Swaps in a minibinder against a lasso peptide biosynthesis B2 protein

The target is a lasso peptide biosynthesis B2 protein from Bacteroidota.

Target sequence: MSLPDMTGNRSHLFFVRVLKVPLKDWFLFTEAFLLLFFWRSVTFVVPLRYYSRYLGKPQKDFSGTELPFSDEIARIGLAVRRARKYSIIPAKCLTEAIIVKRMLARRGIPSALYLGVTHEKNNRKLKAHAWLRYGNQVITGRRGHEKFTVVSIFV

Starting binder: PPPLDPDTEEGAIAYRHESYAGQIPDEDLRLQFRLDAFDYAMDNPEATLDDMLEFLERRFEELMEEWRRSQQ

Nothing here is tested at the bench: all structures and effects on binding are computed predictions.

With E10P and A41I, the binder is predicted to hold the target less firmly. In the binder's first helix, position 10 trades a hydrogen bond to the target's T149 backbone for contact with H119. In the second helix, I41 keeps alanine's contacts with target V117, L126 and A128 and also reaches K127. Branched isoleucine may crowd this strand surface, though the lost hydrogen bond could matter too. The starting design remains the current lead.

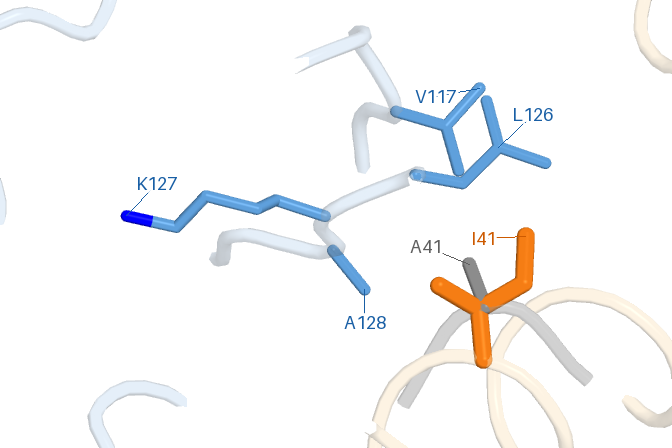
A41I beside target V117, L126, K127 and A128, with the old side chain gray, the new one orange and target residues blue. Dashes in these pictures mark polar contacts in a single prediction; the text counts only contacts that most of the models share.

The Y40I and M52E swaps are predicted to reduce affinity. Binder Y40 and M52, in the second and third helices, both rest against target L126. E52 still does, but I40 loses contact, so the candidate may suffer from covering this leucine less well.

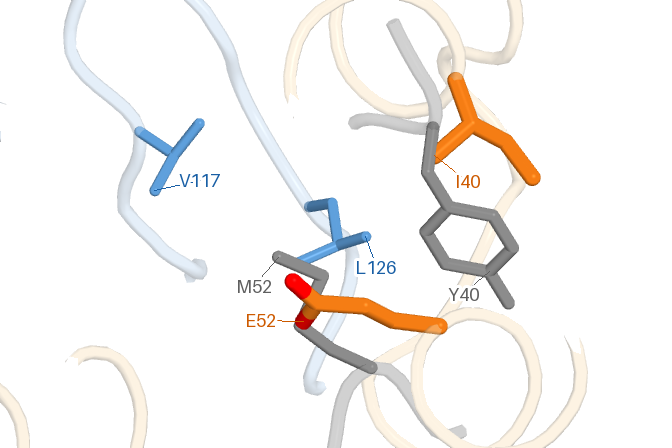
M52E and Y40I near target V117 and L126.

If E18Q and L35G are introduced, the predicted verdict for binding is severe impairment. Binder E18 only grazes target V150, and Q18 drifts free. L35 lies against target L48, R49 and F154, whereas glycine merely brushes the first two. Removing this hydrophobic side chain, and making the second helix more flexible, is the likelier cause.

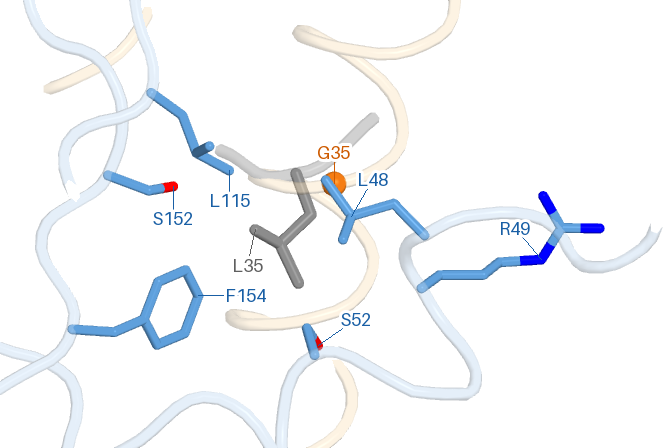
L35G among target L48, R49, L115 and F154.

Introduced into the binder, Q32E and R34P give a predicted affinity that is roughly conserved. E32 stays against target R49 and adds a salt bridge to it. P34 still touches target V151 but cannot make arginine's hydrogen bond to its backbone. The changes may offset each other, and neither is carried forward.

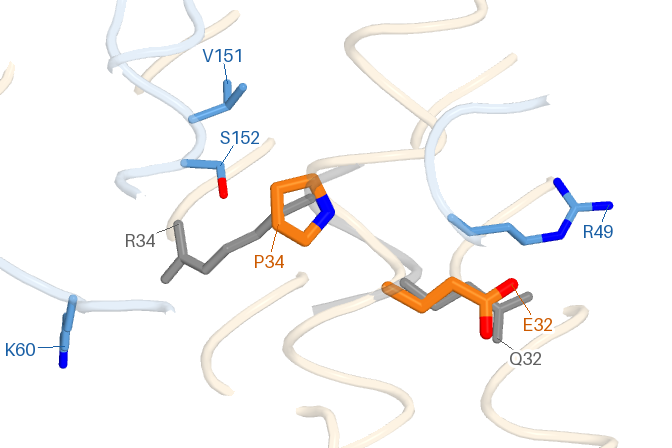
R34P and Q32E near target R49, K60, V151 and S152.

With M42I and N44D, the binder is expected to hold the target about as firmly. Where M42 leans on target L94, isoleucine only skims L94 and A128. In the binder's following loop, D44 loses a faint contact with target L126. Both positions appear to tolerate some change, but the lead stays as it is.

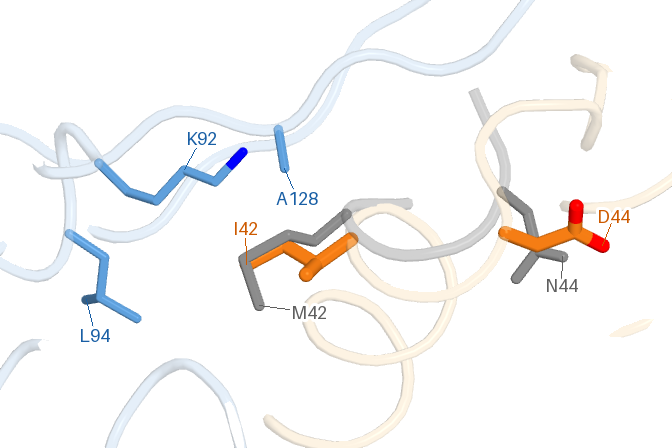
M42I and N44D near target K92, L94 and A128.

The A41N and L49Y swaps sharply reduce predicted affinity. N41 keeps target V117 and L126 but loses A128, placing a polar amide against hydrophobic side chains. Y49, in the binder's third helix, loses leucine's slight contact with target H119. Together with the A41I candidate, this suggests that position 41 prefers a small residue, although neither swap there is isolated.

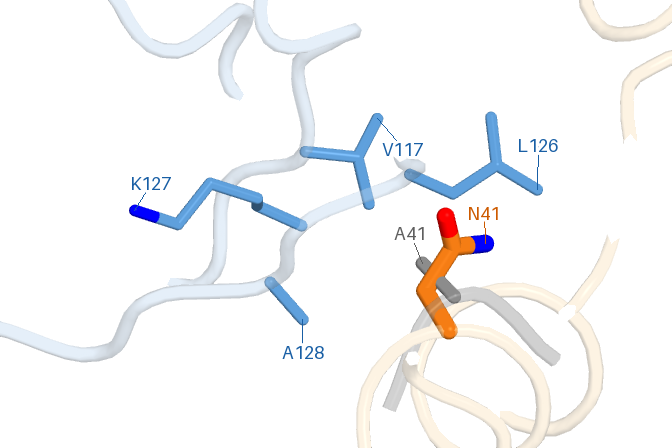
A41N beside target V117, L126, K127 and A128.

If L35A and F38R are introduced, the computed verdict is severe impairment. The candidate has no reliable placement on the target, so its contacts cannot be read. In the current lead, F38 sits among target L48, L115, G116, A128, H129 and V151, with binder L35 one turn away. Putting a charge in this largely hydrophobic pocket while trimming its neighbor plausibly dismantles the core.

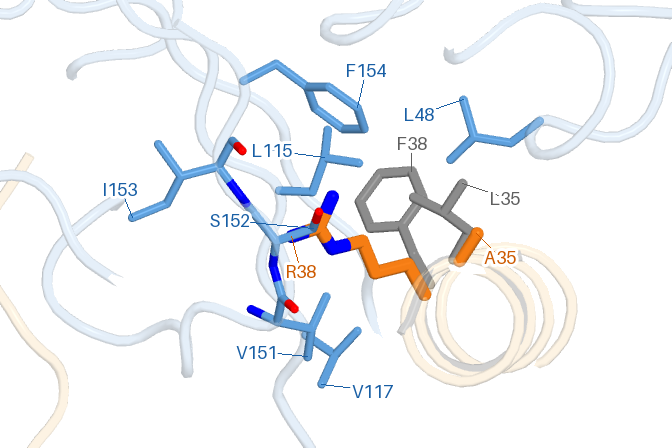
F38R and L35A, laid onto the earlier design's pose, near target L48, L115, V151 and F154.

Introduced together, E10I and F38N give a predicted affinity that is badly compromised. Again the binding position is uncertain. Binder E10 hydrogen-bonds to the target's T149 backbone in the lead, which an isoleucine side chain cannot do, and small, polar asparagine seems a poor filler for the pocket that F38 occupies.

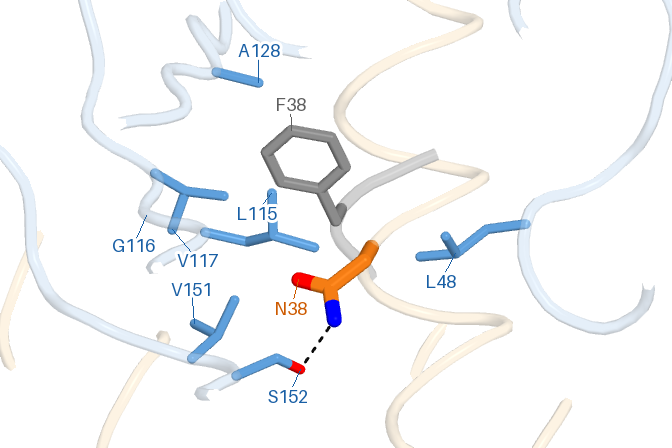
F38N among target L48, L115, G116, A128 and V151.

With L4P and F38M, the modelled binder holds the target less firmly. Position 4, in the binder's opening loop, stays clear of the target either way. M38 retains target L48, L115, A128 and V151 but loses G116 and H129. A flexible hydrophobic chain apparently keeps the binder seated without filling the pocket as a flat ring does.

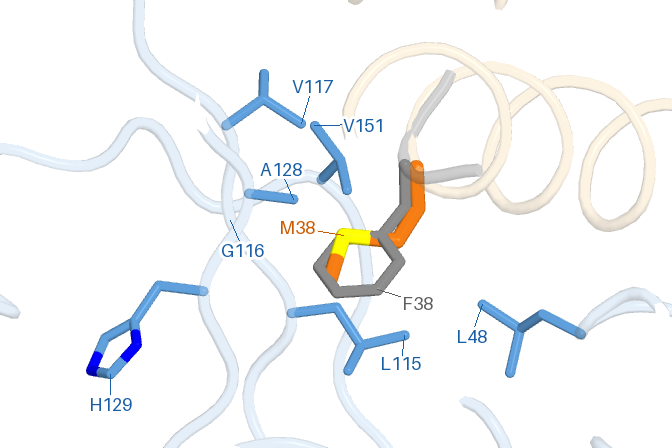
F38M among target L48, L115, G116, A128, H129 and V151.

The F38N and L49Y swaps are predicted to reduce affinity greatly. No dependable arrangement of the complex emerges. Binder L49 has only a marginal contact with target H119 to lose, and F38N has now accompanied this result with different partners. That points to the missing ring, without clearing L49Y.

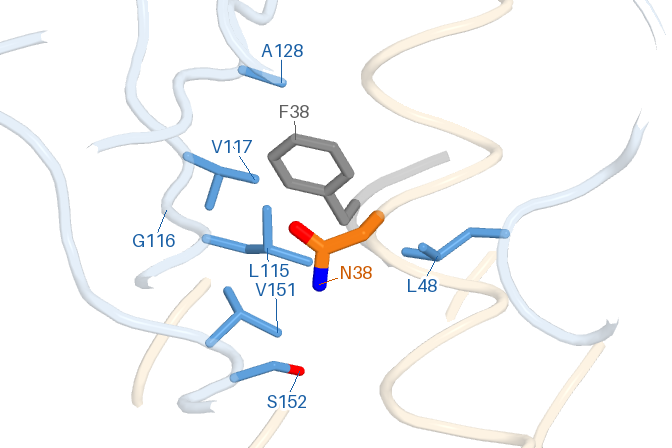
F38N beside target L48, L115, V117, A128 and V151.

If L4N and R34L are introduced, the expected verdict is essentially no change. Binder position 4 remains away from the target. L34 gives up the hydrogen bond to the target's V151 backbone and only brushes V151 and S152. As with proline, that bond appears dispensable in this design. The lead is retained.

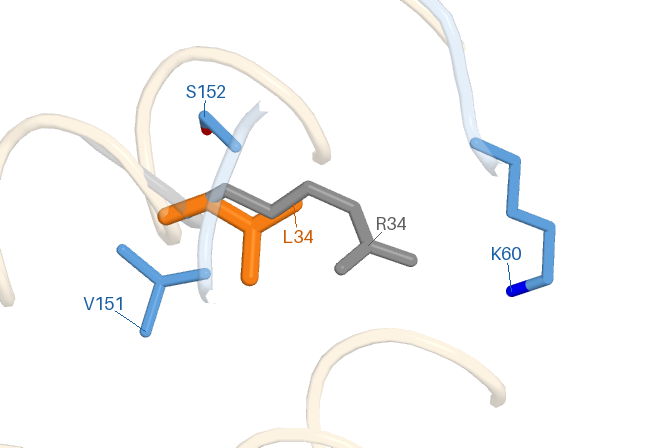
R34L near target K60, V151 and S152.

Introduced into the binder, A37M and M52D give a computed affinity that is about conserved. M37 reaches target V151, where alanine only grazes V117. D52 stays against target L126, hydrogen-bonds to its backbone and adds contact with K125. An acid can therefore be accommodated at position 52, at least alongside M37, but these extra contacts do not displace the lead.

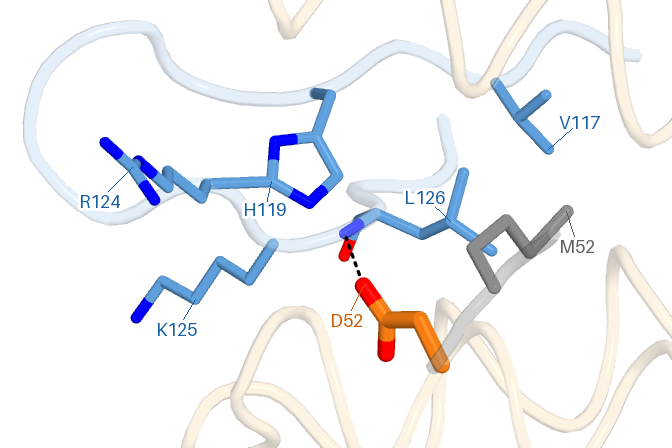
M52D near target V117, R124, K125 and L126.

With A14P and R30E, the binder is predicted to hold the target more firmly. P14 keeps alanine's contact with target T149. R30 has no lasting partner, whereas E30 forms a salt bridge with target K60, so reversing the charge near this lysine is a plausible benefit. Binder A47 and L49 also gain backbone hydrogen bonds with target L126 and R124, respectively, and binder E9 moves from target H119 and K121 to R124. The credit cannot be divided, and this candidate becomes the current lead with both swaps.

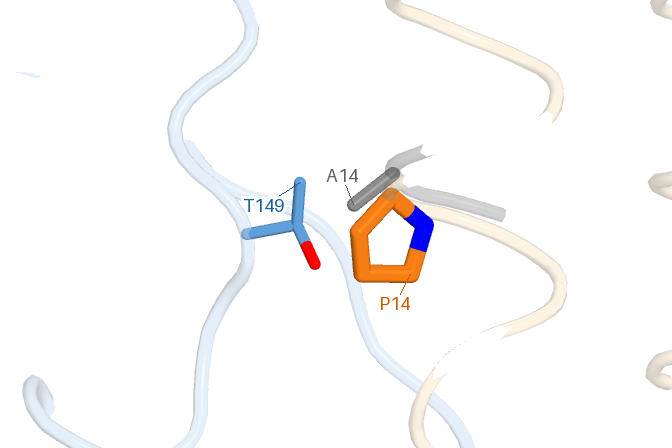
A14P beside target T149.

The R34M and E46D swaps reduce predicted affinity. M34 loses the hydrogen bond to target V151 and only skims V151 and S152, while D46, in the binder's loop, preserves the salt bridge with target K125. Because earlier candidates lose the same hydrogen bond without evident cost, the contacts do not explain this decline well.

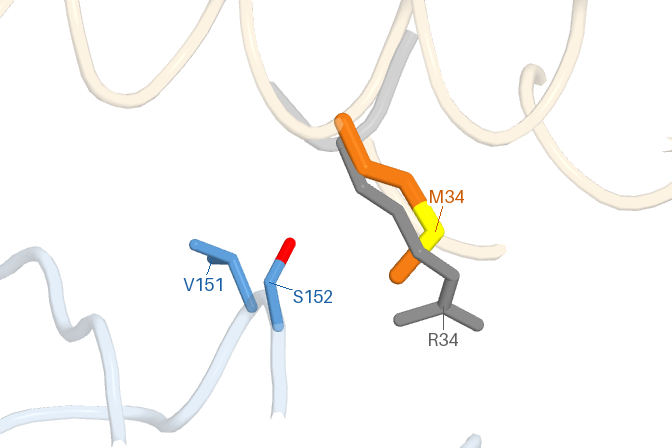
R34M near target V151 and S152.

If T48W and M52K are introduced, the modelled verdict is severe impairment. In the current lead, binder T48 touches target R124, and M52 covers V117 and L126. W48 shifts to N123, K52 loses V117, and the binder's salt bridges from E9 and E30 disappear. A bulky ring in the loop, or a positive charge near target R124 and K125, may unsettle the fit.

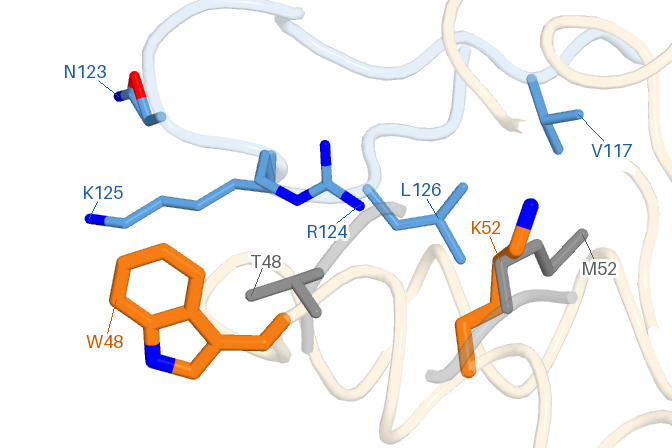
M52K and T48W near target V117, N123, R124, K125 and L126.

Introduced together, R34L and F38L give a predicted affinity that is heavily compromised. L34 touches target V151 without the hydrogen bond. L38 keeps target L48, L115, G116 and V151 but no longer reaches A128 or H129. Since R34L is tolerated in the starting design, F38L is the stronger suspect, suggesting that the pocket needs size and shape as well as hydrophobicity.

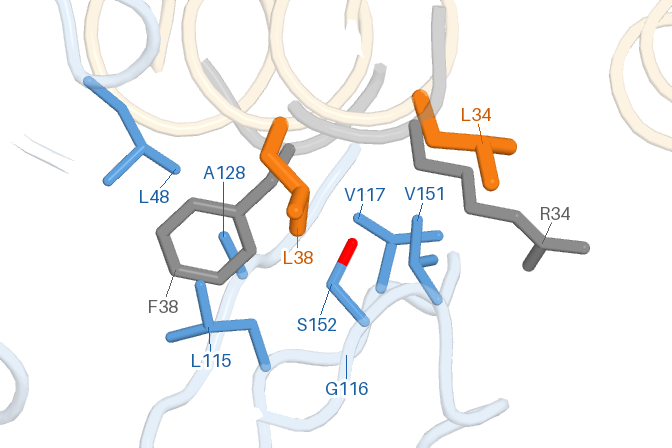
F38L and R34L among target L48, L115, G116, A128 and V151.

With L31I and T48Q, the binder is expected to hold the target less firmly. I31 keeps leucine's contact with target P58. Q48 stays against target R124 and adds a hydrogen bond to the N123 backbone. No lost contact accounts for the result, although isoleucine is generally less at home in a helix than leucine.

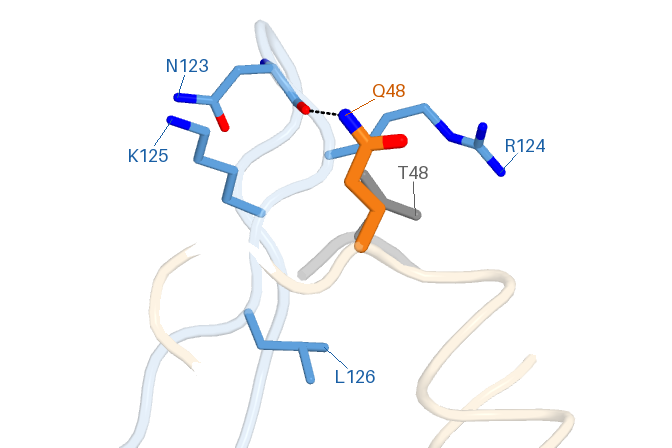
T48Q near target N123, R124, K125 and L126.

The E30N and L49S swaps strongly reduce computed affinity. Neutral N30 loses the salt bridge with target K60. S49 keeps the backbone hydrogen bond with target R124 and adds another bond to that residue, but gives up leucine's packing against H119 and R124. The new bond apparently cannot repay the lost charge pair and nonpolar contact, whose shares are unknown.

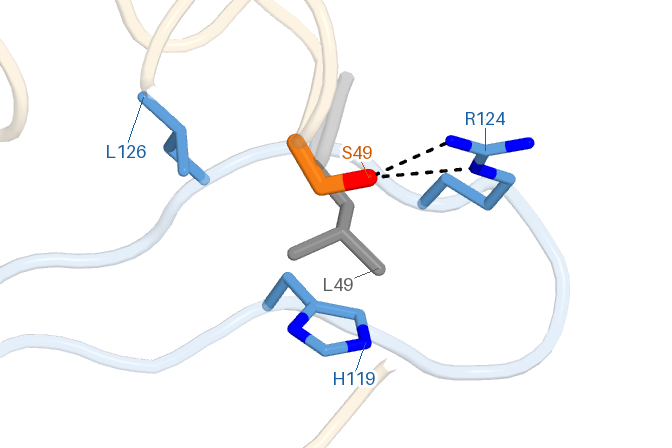
L49S beside target H119, R124 and L126.

If E9D and H17F are introduced, the predicted verdict is improvement. D9 keeps the salt bridge with target R124 on a shorter side chain, F17 keeps histidine's contact with target V151, and binder I13 gains contact with target T149. A more hydrophobic ring against valine may help, but neither swap is tested alone. Both are carried forward.

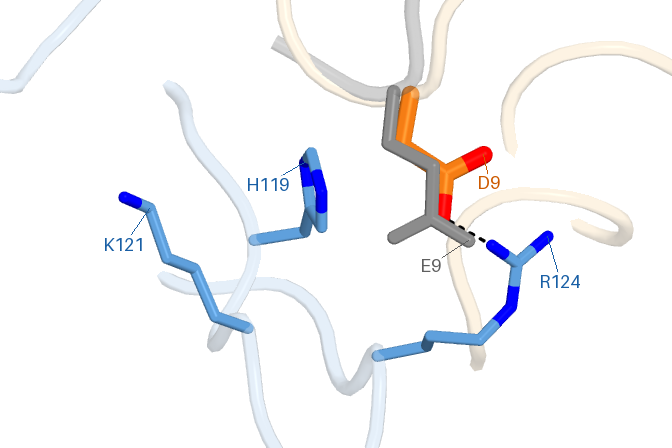
E9D near target H119, K121 and R124.

The best design overall carries E9D, A14P, H17F and R30E. It is predicted to bind better than the starting design, with a confidently modelled interface.

Final binder: PPPLDPDTDEGAIPYRFESYAGQIPDEDLELQFRLDAFDYAMDNPEATLDDMLEFLERRFEELMEEWRRSQQ

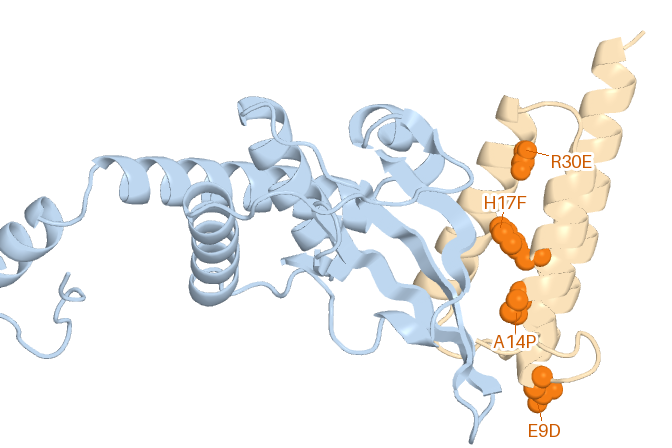
The final complex, with the target pale blue, the binder pale orange and side chains that differ from the start as orange spheres.

The predictions favor a hydrophobic core on the binder's second helix. It calls for phenylalanine at 38, in the pocket formed by target L48, L115, G116, A128, H129 and V151, and leucine at 35 against target L48, R49 and F154. Small A41 and aromatic Y40 cover target L126, while in the third helix L49 lies against target H119 and R124. Around the core, the predictions favor acids facing the target's basic residues, notably binder E30 opposite K60 and D9 opposite R124, along with P14 and F17 against target T149 and V151. Binder positions 34 and 42 allow some variation, and 52 accepts methionine or, alongside M37, aspartate. Because swaps come in pairs, individual preferences remain inferences. The candidates argue against replacing F38, shrinking L35, enlarging A41, combining a bulky residue at 48 with a positive charge at 52, and giving up nonpolar packing or a salt bridge for an extra hydrogen bond.